Biochemist: The target is the flagellar protein FliT from Clostridium.

Target sequence: MNLEELFKEYKDISLNIIKVLEDDIVEQLGSEFEKRNKILEEIARRNENKDVIRQLYEVYDLFRIDEEMQLKLQKSMNDVKSELVKIKKRKEANKSYNNINARSVYLSKKI

Starting binder sequence: SNNLADTIVENLENGGAQELIDIGLALIVARQIIAKFRERRANGELTPADQEIAESIIELLDEMESGEEGAISPAELLEILEEILAELQ

Co-folded model of the target and the binder:
Amino acid sequence: MNLEELFKEYKDISLNIIKVLEDDIVEQLGSEFEKRNKILEEIARRNENKDVIRQLYEVYDLFRIDEEMQLKLQKSMNDVKSELVKIKKRKEANKSYNNINARSVYLSKKI
Amino acid sequence: SNNLADTIVENLENGGAQELIDIGLALIVARQIIAKFRERRANGELTPADQEIAESIIELLDEMESGEEGAISPAELLEILEEILAELQ
């Protein structure tokens, strides 16, 4: 594939990742990121001039698409935390039950 | 002086997308854990230990987002979440 075809493929995969994040089609996310990474590796292997790479990023709108992907990942992370807070709030209703320290469950990072 | 070109090169040369992959996969596994907790809650089987795990996952996500030196990496978080999910079967 020529360099322009690689950048177009990178854009198409990036747009599909954004759609997968929006639609919560989680099973496809890993494979789409892997496809994107392979294209990125091929672009990097070609060792193109940075100005050429930047120009192609602008032509294919990739700065904006990368930013949108980051925002969608952040939203997904916030949604995950919000759902976990709802699980944790049930613990408050059972507060008299036990003294298990949440950080003791997370021992691998303390050691 | 603008670091946009440097950011692009870092993404191409260092596999900066690998961190995004690991974050995405970690969130996938976290959603599966949440689905398991919701199932247990619906069946009256959600335990205080399950609720402690939910709190620990929040703390790990906050630590990963902090970007502080020594903070858990997306890859490390993914491994922990996969272990938790396996235990919830």
């Amino acid at each position: 594939m020529n360099l322009e075809e690689l950048f177009k493929e990178y854009k198409d995969i990036s747009l599909n990742i954004i759609k997968v994040l929006e639609d919560d089609i989680v099973e496809q996310l890993g494979s789409e990121f892997e496809k994107r990474n392979k294209i990125l590796e091929e672009i990097a292997r070609r060792n193109e001039n940075k100005d050429v790479i930047r120009q192609l990023y602008e032509v294919y709108d990739l700065f904006r698409i990368d930013e949108e992907m980051q925002l969608k990942l952040q939203k997904s992370m916030n949604d995950v935390k919000s759902e976990l807070v709802k699980i944790k709030k049930r613990k408050e209703a059972n507060k008299s039950y036990n003294n298990i320290n949440a950080r003791s469950v997370y021992l691998s990072k303390k050691i | 002086s603008n670091n946009l070109a440097d950011t692009i090169v870092e993404n191409l040369e260092n596999g900066g997308a690998q961190e995004l992959i690991d974050i995405g996969l970690a969130l996938i596994v976290a959603r599966q854990i949440i689905a398991k907790f919701r199932e247990r809650r619906a069946n009256g089987e959600l335990t205080p230990a399950d609720q402690e795990i939910a709190e620990s996952i929040i703390e790990l996500l906050d630590e990963m987002e902090s970007g502080e030196e020594g903070a858990i990496s997306p890859a490390e978080l993914l491994e922990i979440l996969e272990e938790i999910l396996a235990e919830l079967q």

All structures and binding outcomes here are model predictions, so experiments might show something different.

The first trial makes the binder substitutions Glu13→Arg, Gln18→Met, Leu46→Phe and Glu65→Gln. On the target, Glu13 grazes Ala44, Gln18 grazes Asn37, Leu46 rests on Ile87, and Glu65 contacts Gln74, Met77 and Lys81. Is this variant predicted to bind worse than the start?

Structural biologist: No, about the same, so the start remains the current lead. Gln65 trades a salt bridge with target Lys81 for hydrogen bonds to Lys81 and Asn78, which may compensate. Phe46 still covers target Ile87.

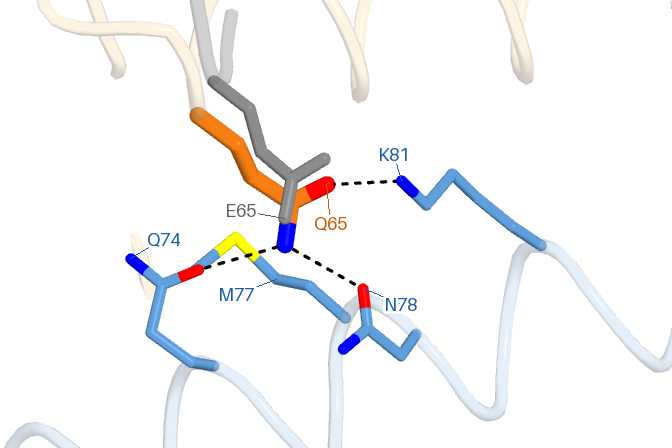
Binder Glu65→Gln near target Gln74, Asn78 and Lys81, with the old side chain gray, the new one orange and target residues blue. Only one of the repeated predictions is pictured each time, with dashes for its possible hydrogen bonds; the text goes by what most predictions agree on, which may be fewer bonds.

Biochemist: What is the expected outcome of Asn11→Tyr, Pro48→Val, Gln51→Tyr and Ser56→Val? Gln51 hydrogen-bonds to the backbone of target Ile87 and lies against Arg90; the others only skim the target.

Structural biologist: Binding is likely impaired. Tyr51 lies against target Ile87 and Lys91 without the hydrogen bond, and binder Leu46 loses Ile87. The bulky ring may disturb that corner, though its effect isn't isolated.

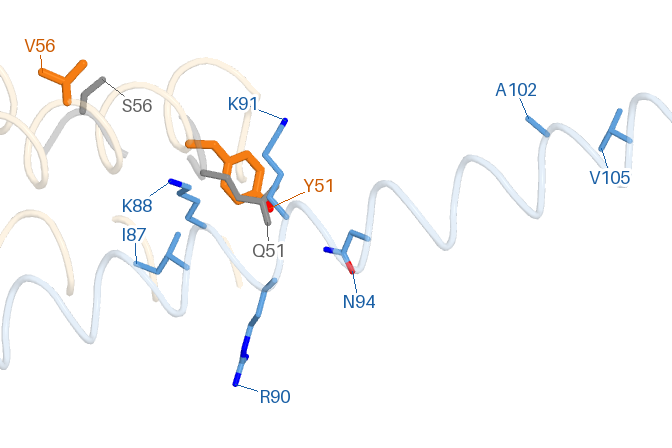
Binder Gln51→Tyr and Ser56→Val with target Ile87, Arg90, Lys91 and Ala102.

Biochemist: Binder Ala54 sits against target Ile87, and Ile57 against target Leu84. Should I expect Ala54→Trp with Ile57→Trp to leave binding intact, or change it?

Structural biologist: Expect a large change for the worse. No reliable bound arrangement emerges, so I can only infer that two indole rings are too big for these closely fitted helices.

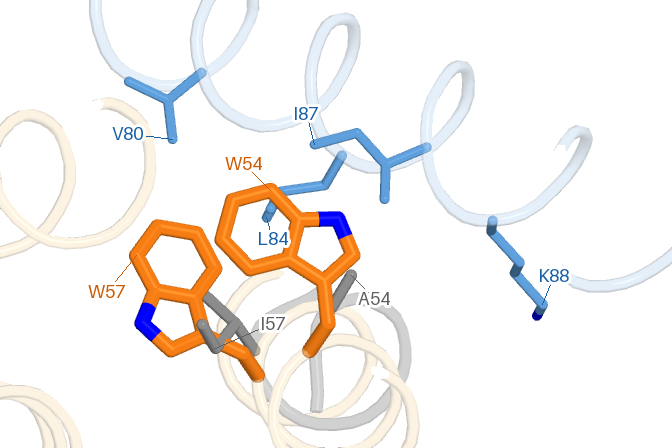
Binder Ala54→Trp and Ile57→Trp with target Leu84 and Ile87.

Biochemist: Does Asn11→Asp with Leu12→Val sacrifice predicted binding strength? Asn11 brushes target Tyr57 and Asp66, while Leu12 contacts target Leu40 and Ala44.

Structural biologist: No, predicted strength is preserved. The shorter Val12 loses target Ala44 but keeps Leu40, which may be enough.

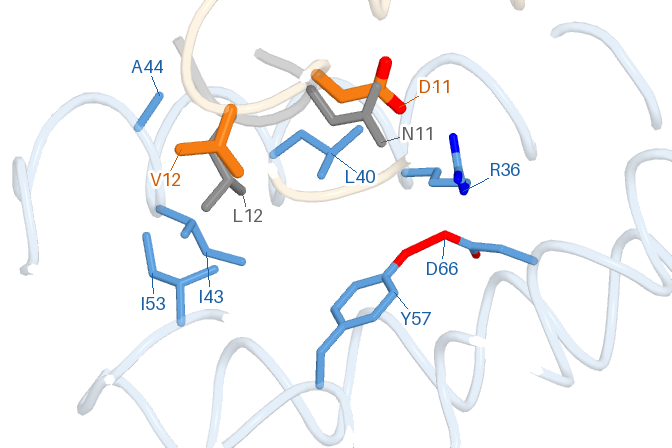
Binder Leu12→Val and Asn11→Asp with target Leu40, Ala44, Tyr57 and Asp66.

Biochemist: Any computed penalty from Leu20→Gln, Glu52→Arg, Ala71→Thr and Glu76→Val? Leu20 lightly touches the target around Phe33 and Leu73, and Glu52 around Asn98. The other two have no lasting contact.

Structural biologist: None is predicted, and no bonus either. Gln20 hydrogen-bonds to target Arg36 and Arg52 leans on target Asn98, while binder Asp6 loses its salt bridge to target Lys50. These changes may cancel.

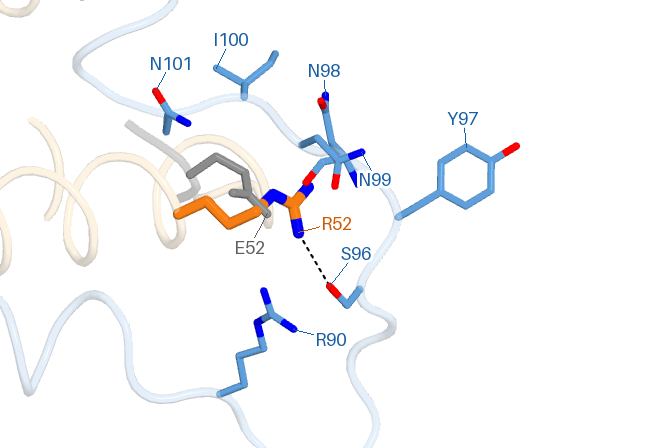
Binder Glu52→Arg with target Tyr97, Asn98 and Ile100.

Biochemist: Would Leu4→Pro with Leu12→Ile be a predicted gain or loss? Leu4 meets target Phe63, and Leu12 meets target Leu40 and Ala44.

Structural biologist: Neither one. Pro4 still reaches Phe63 and Ile12 still reaches Leu40. Position 4 is in a loop, which probably accommodates proline's restricted backbone.

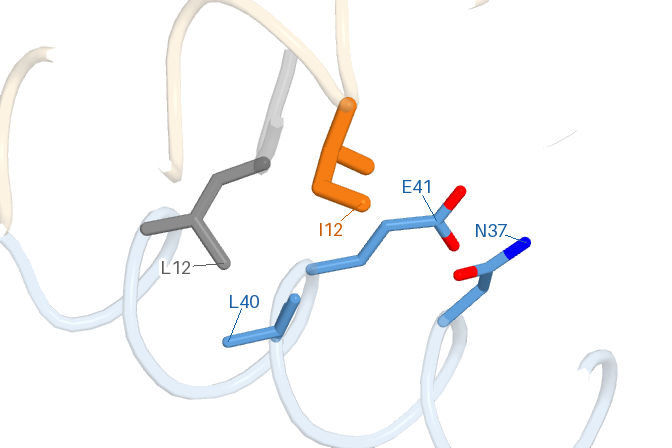
Binder Leu12→Ile with target Asn37, Leu40 and Glu41, the old binder overlaid on the new pose.

Biochemist: Take Ile28→Met and Ala71→Tyr. Ile28 nestles against target Val26 and Leu29, and Ala71 has no stable partner. Should this variant be expected to bind worse than the current lead?

Structural biologist: No, it is predicted to bind about equally. Met28 keeps target Val26 but not Leu29, suggesting some latitude in hydrophobic shape. Tyr71 finds no partner.

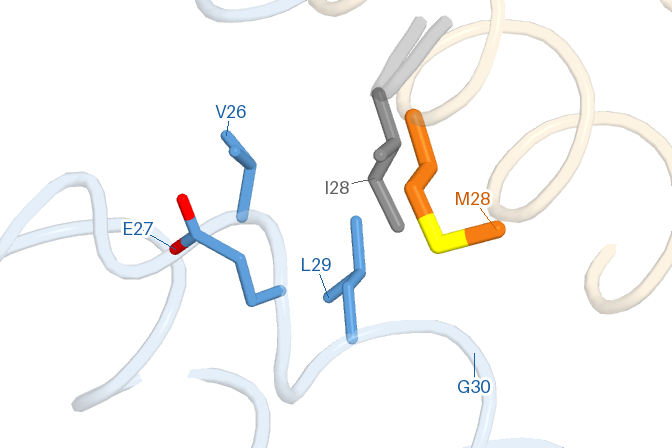
Binder Ile28→Met with target Val26 and Leu29.

Biochemist: Give me the expected outcome of Gly24→Asp with Glu52→Pro. Gly24 just reaches target Leu29 and Leu73, and Glu52 skims target Asn98, Ile100 and Asn101.

Structural biologist: Binding is likely much impaired, and the binder can't be placed with confidence. Aspartate would put a charge beside two leucines, and proline could disrupt the binder's third helix. Either or both might be responsible.

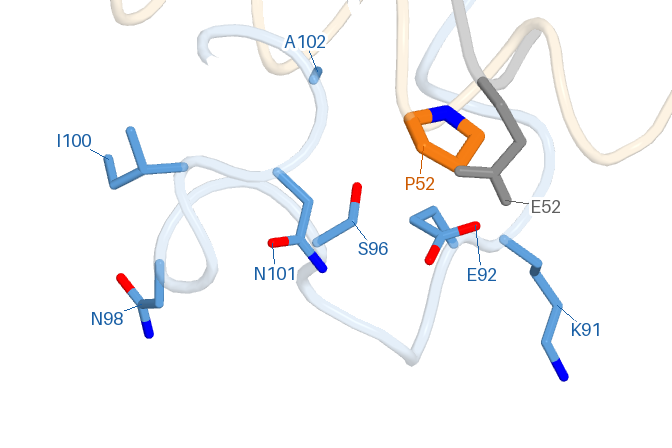
Binder Glu52→Pro with target Asn98, Ile100 and Asn101.

Biochemist: Should I expect Gln51→Val with Glu52→Ala to change binding? Gln51 has that backbone hydrogen bond to target Ile87, and Glu52 only its glancing contacts.

Structural biologist: Expect it to stay intact. Val51 settles against target Lys88 and Ala52 against target Tyr97. The hydrogen bond seems dispensable, so its loss alone probably doesn't explain the Tyr51 variant.

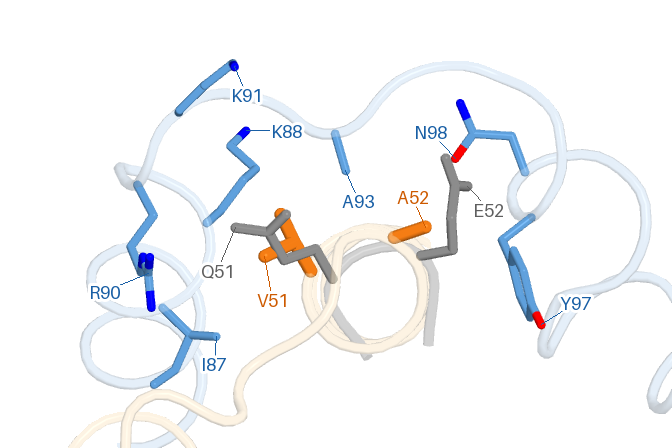
Binder Gln51→Val and Glu52→Ala with target Ile87, Lys88 and Tyr97.

Biochemist: Does Ala26→Val with Leu61→Ile cost any modelled strength? Ala26 has no consistent contact, and Leu61 lies along target Lys81.

Structural biologist: No, modelled strength improves, and this variant replaces the start as the current lead. Both new side chains reach target Met77, and Ile61 keeps Lys81, although binder Met64 loses Met77. A snugger hydrophobic fit around that target methionine is plausible, but neither substitution is tested alone.

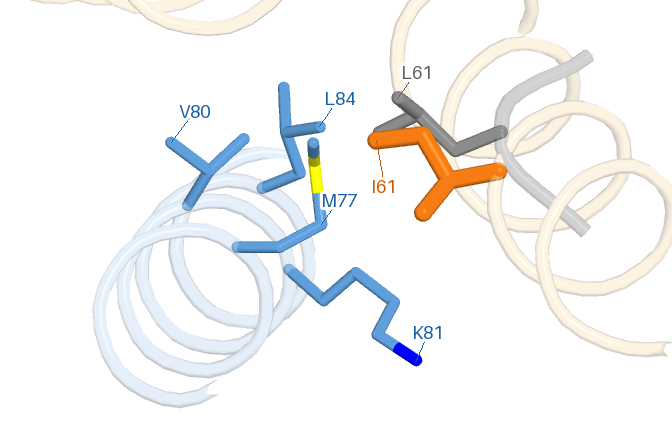
Binder Leu61→Ile with target Met77, Val80, Lys81 and Leu84.

Biochemist: Any predicted penalty from adding Ile8→Ala and Leu25→Asn? In the current lead, Ile8 contacts target Tyr57, while Leu25 has no steady partner.

Structural biologist: None; it's a predicted bonus, and both carry forward. Ala8 touches target Tyr57 and Phe63, binder Asn11 gains target Tyr57 and Asp66, and Asn25 grazes target Gly30. The first helix may seat better, or a polar residue may suit position 25.

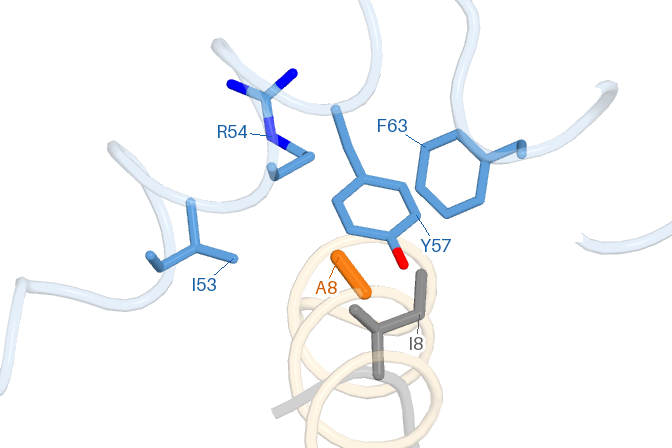
Binder Ile8→Ala with target Tyr57 and Phe63.

Biochemist: Would Leu27→Gly with Glu79→Arg be an expected gain or loss? Leu27 fits against target Leu29, Ser76 and Met77; Glu79 makes no persistent contact.

Structural biologist: An expected loss. Gly27 only brushes target Met77 and Val80, and Arg79 remains unengaged. Glycine removes a hydrophobic side chain and tends to destabilize helices, making it the likelier cause.

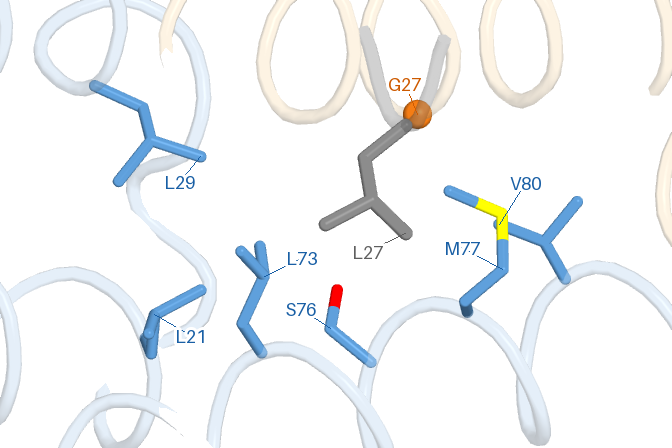
Binder Leu27→Gly with target Leu29, Ser76 and Met77.

Biochemist: Consider Leu12→Tyr, Gly16→Tyr, Pro48→Tyr and Ser56→Lys. Leu12 now contacts target Tyr10, Leu40, Ile53 and Tyr57. Gly16 skims target Asn37 and Leu40, Ser56 meets target Ala102, and Pro48 is unengaged. Is binding predicted to be worse?

Structural biologist: No, about the same as the current lead. The binder shifts, placing Tyr12 against target Leu40, Glu41 and Ala44, and Tyr16 against target Lys110. That movement may absorb the added bulk.

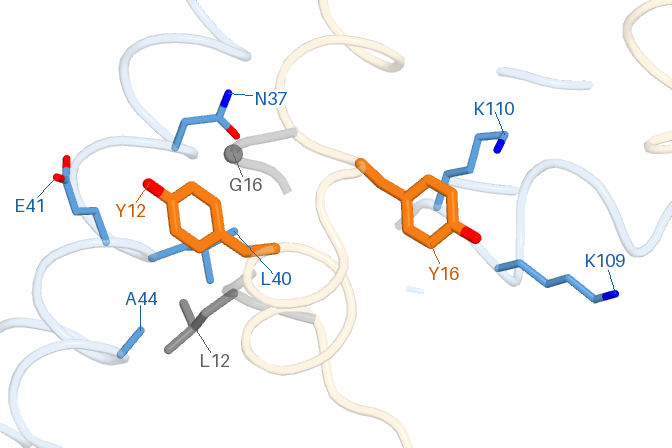
Binder Leu12→Tyr and Gly16→Tyr with target Leu40, Glu41, Ala44 and Lys110, the old binder overlaid on the new pose.

Biochemist: What is expected from Glu52→Arg with Glu79→Leu? Glu52 now rests on target Tyr97, and Glu79 has no partner.

Structural biologist: Binding is likely comparable. Neither new residue holds on to the target, so the Tyr97 contact appears to matter little.

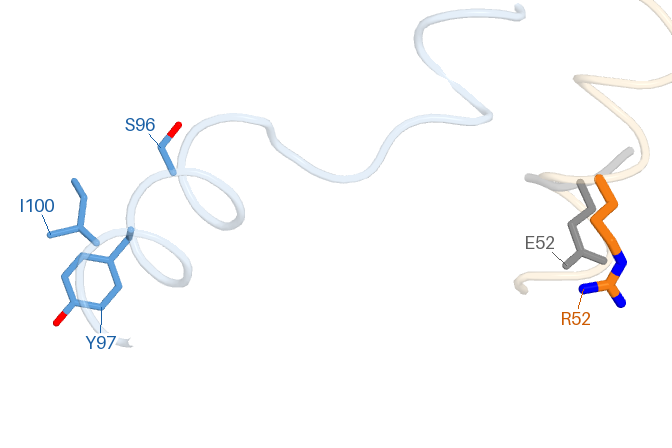
Binder Glu52→Arg with target Ser96, Tyr97 and Ile100.

Biochemist: Binder Ser56 and Leu60 both touch target Ala102. Should I expect Ser56→Tyr with Leu60→His to preserve binding or alter it?

Structural biologist: Expect it to be preserved. Tyr56 finds target Leu107 and His60 grazes target Ile111, perhaps exchanging one peripheral contact for another.

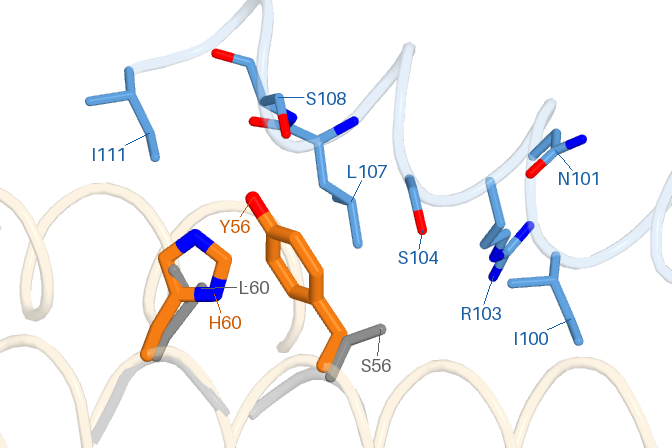
Binder Ser56→Tyr and Leu60→His with target Leu107 and Ile111.

Biochemist: Do Ile21→Leu, Val26→Ile, Arg41→Ile and Glu52→Ala sacrifice predicted strength? In that order, the old residues contact target Asn37, Met77, the Lys86 backbone and Tyr97.

Structural biologist: No, predicted strength improves, and all four enter the current lead. Leu21 spreads across target Gly30, Phe33 and Glu34, Ile26 keeps target Met77, and Ile41 lies along target Arg90. Ala52 has no stable contact. Broader nonpolar packing may explain the gain, though I can't credit one substitution.

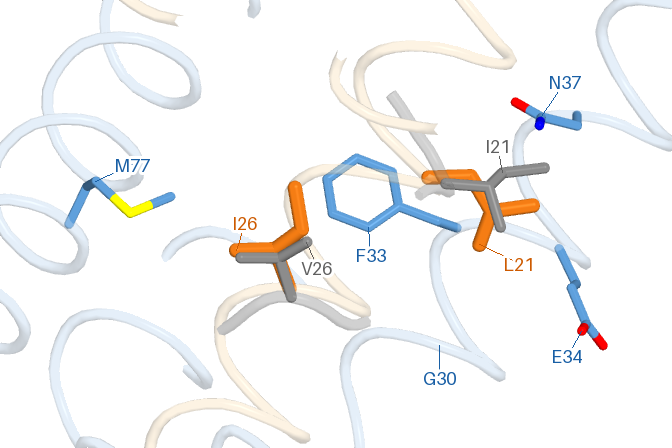
Binder Ile21→Leu and Val26→Ile with target Gly30, Phe33, Glu34 and Met77.

Biochemist: Any computed penalty from Glu10→Arg, Leu21→Glu, Asn25→Leu and Arg38→Glu? Glu10 forms a salt bridge with target Arg54, and Arg38 with target Glu83. Leu21 covers the target's Phe33 patch, and Asn25 brushes its Gly30.

Structural biologist: Yes, a penalty is predicted. Both salt bridges disappear, and Glu38 sits near the like-charged target Glu83. Glu21 keeps target Phe33 and hydrogen-bonds to Asn37, but covers less of the patch. Charge mismatch and poorer packing could both contribute.

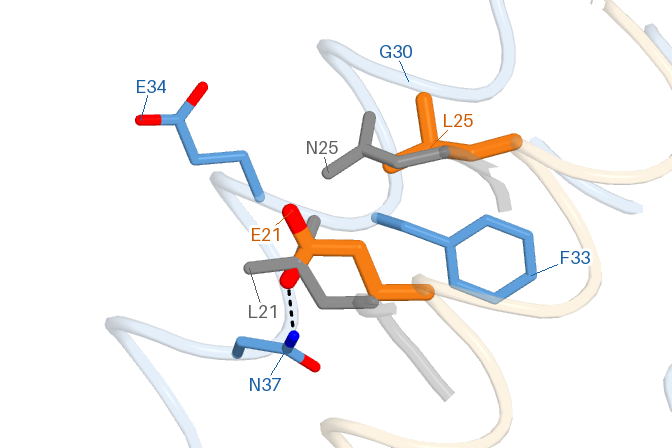
Binder Leu21→Glu and Asn25→Leu with target Gly30, Phe33 and Asn37.

Biochemist: Would Ala8→Ile with Arg31→His be a predicted gain or loss? Ala8 touches target Leu40 and hydrogen-bonds through its backbone to target Tyr57. Arg31 pairs with target Asp24 and lies against target Val26 and Val80.

Structural biologist: Neither one. Ile8 contacts both Leu40 and Tyr57, so a small residue seems unnecessary here. His31 hydrogen-bonds to Asp24, which may stand in for the salt bridge.

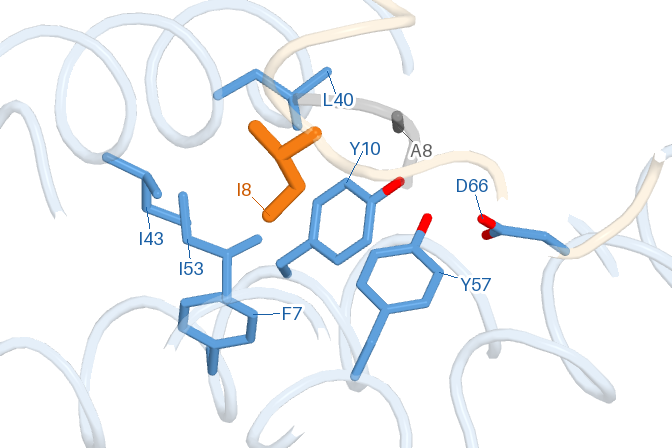
Binder Ala8→Ile with target Leu40 and Tyr57.

Biochemist: Is Val9→Met with Gln18→Ser expected to bind worse than the current lead? Val9 sits among target Ile43, Ala44 and Ile53, and Gln18 skims target Asn37.

Structural biologist: Yes, it is predicted to be worse. Met9 keeps target Ile53 but trades Ile43 and Ala44 for Lys50, and binder Asp6 loses its salt bridge to target Arg54. Ser18 still skims Asn37, so I suspect the longer methionine unseats the first helix.

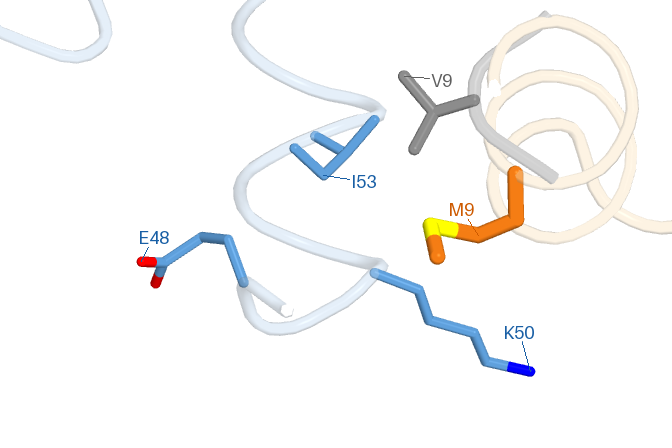
Binder Val9→Met with target Glu48, Lys50 and Ile53, the old binder overlaid on the new pose.

Biochemist: Which design comes out best overall?

Structural biologist: The one carrying Ile8→Ala, Ile21→Leu, Leu25→Asn, Ala26→Ile, Arg41→Ile, Glu52→Ala and Leu61→Ile. It is predicted to bind far better than the start, with a confidently modelled interface.

Final binder sequence: SNNLADTAVENLENGGAQELLDIGNILIVARQIIAKFRERIANGELTPADQAIAESIIELIDEMESGEEGAISPAELLEILEEILAELQ

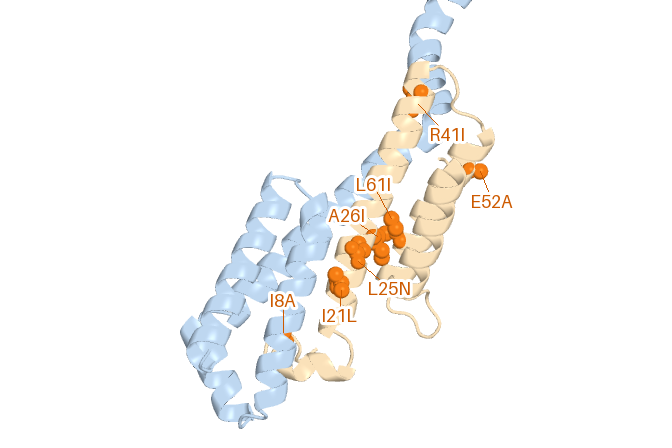
The final complex, with the target pale blue, the binder pale orange and side chains that differ from the start as orange spheres.

Biochemist: So what does this target want from a binder?

Structural biologist: The predictions favor medium-sized aliphatic side chains along the target helix bearing Met77, Val80, Leu84 and Ile87. Binder Ile26, Leu27 and Ile61 surround the methionine, and Ile34, Ile57, Ile58, Leu46 and Ile41 extend the strip toward target Arg90. Elsewhere they favor binder Leu21 on target Phe33, and a compact Val9 among target Ile43, Ala44 and Ile53.

Around that core they favor complementary charges: binder Asp6 and Glu10 for target Arg54, Arg38 for target Glu83, and Asp62 for target Lys81. Hydrogen bonding appears sufficient at binder positions 31 and 65, and positions 8 and 12 accept several sizes.

The cautions are inferences, since the substitutions come in groups. In the binder, the predictions disfavor tryptophans at 54 and 57, glycine at 27, proline at helical position 52, acidic residues at 21 or 24, reversed charges at 10 and 38, and possibly extra bulk at 9 and 51.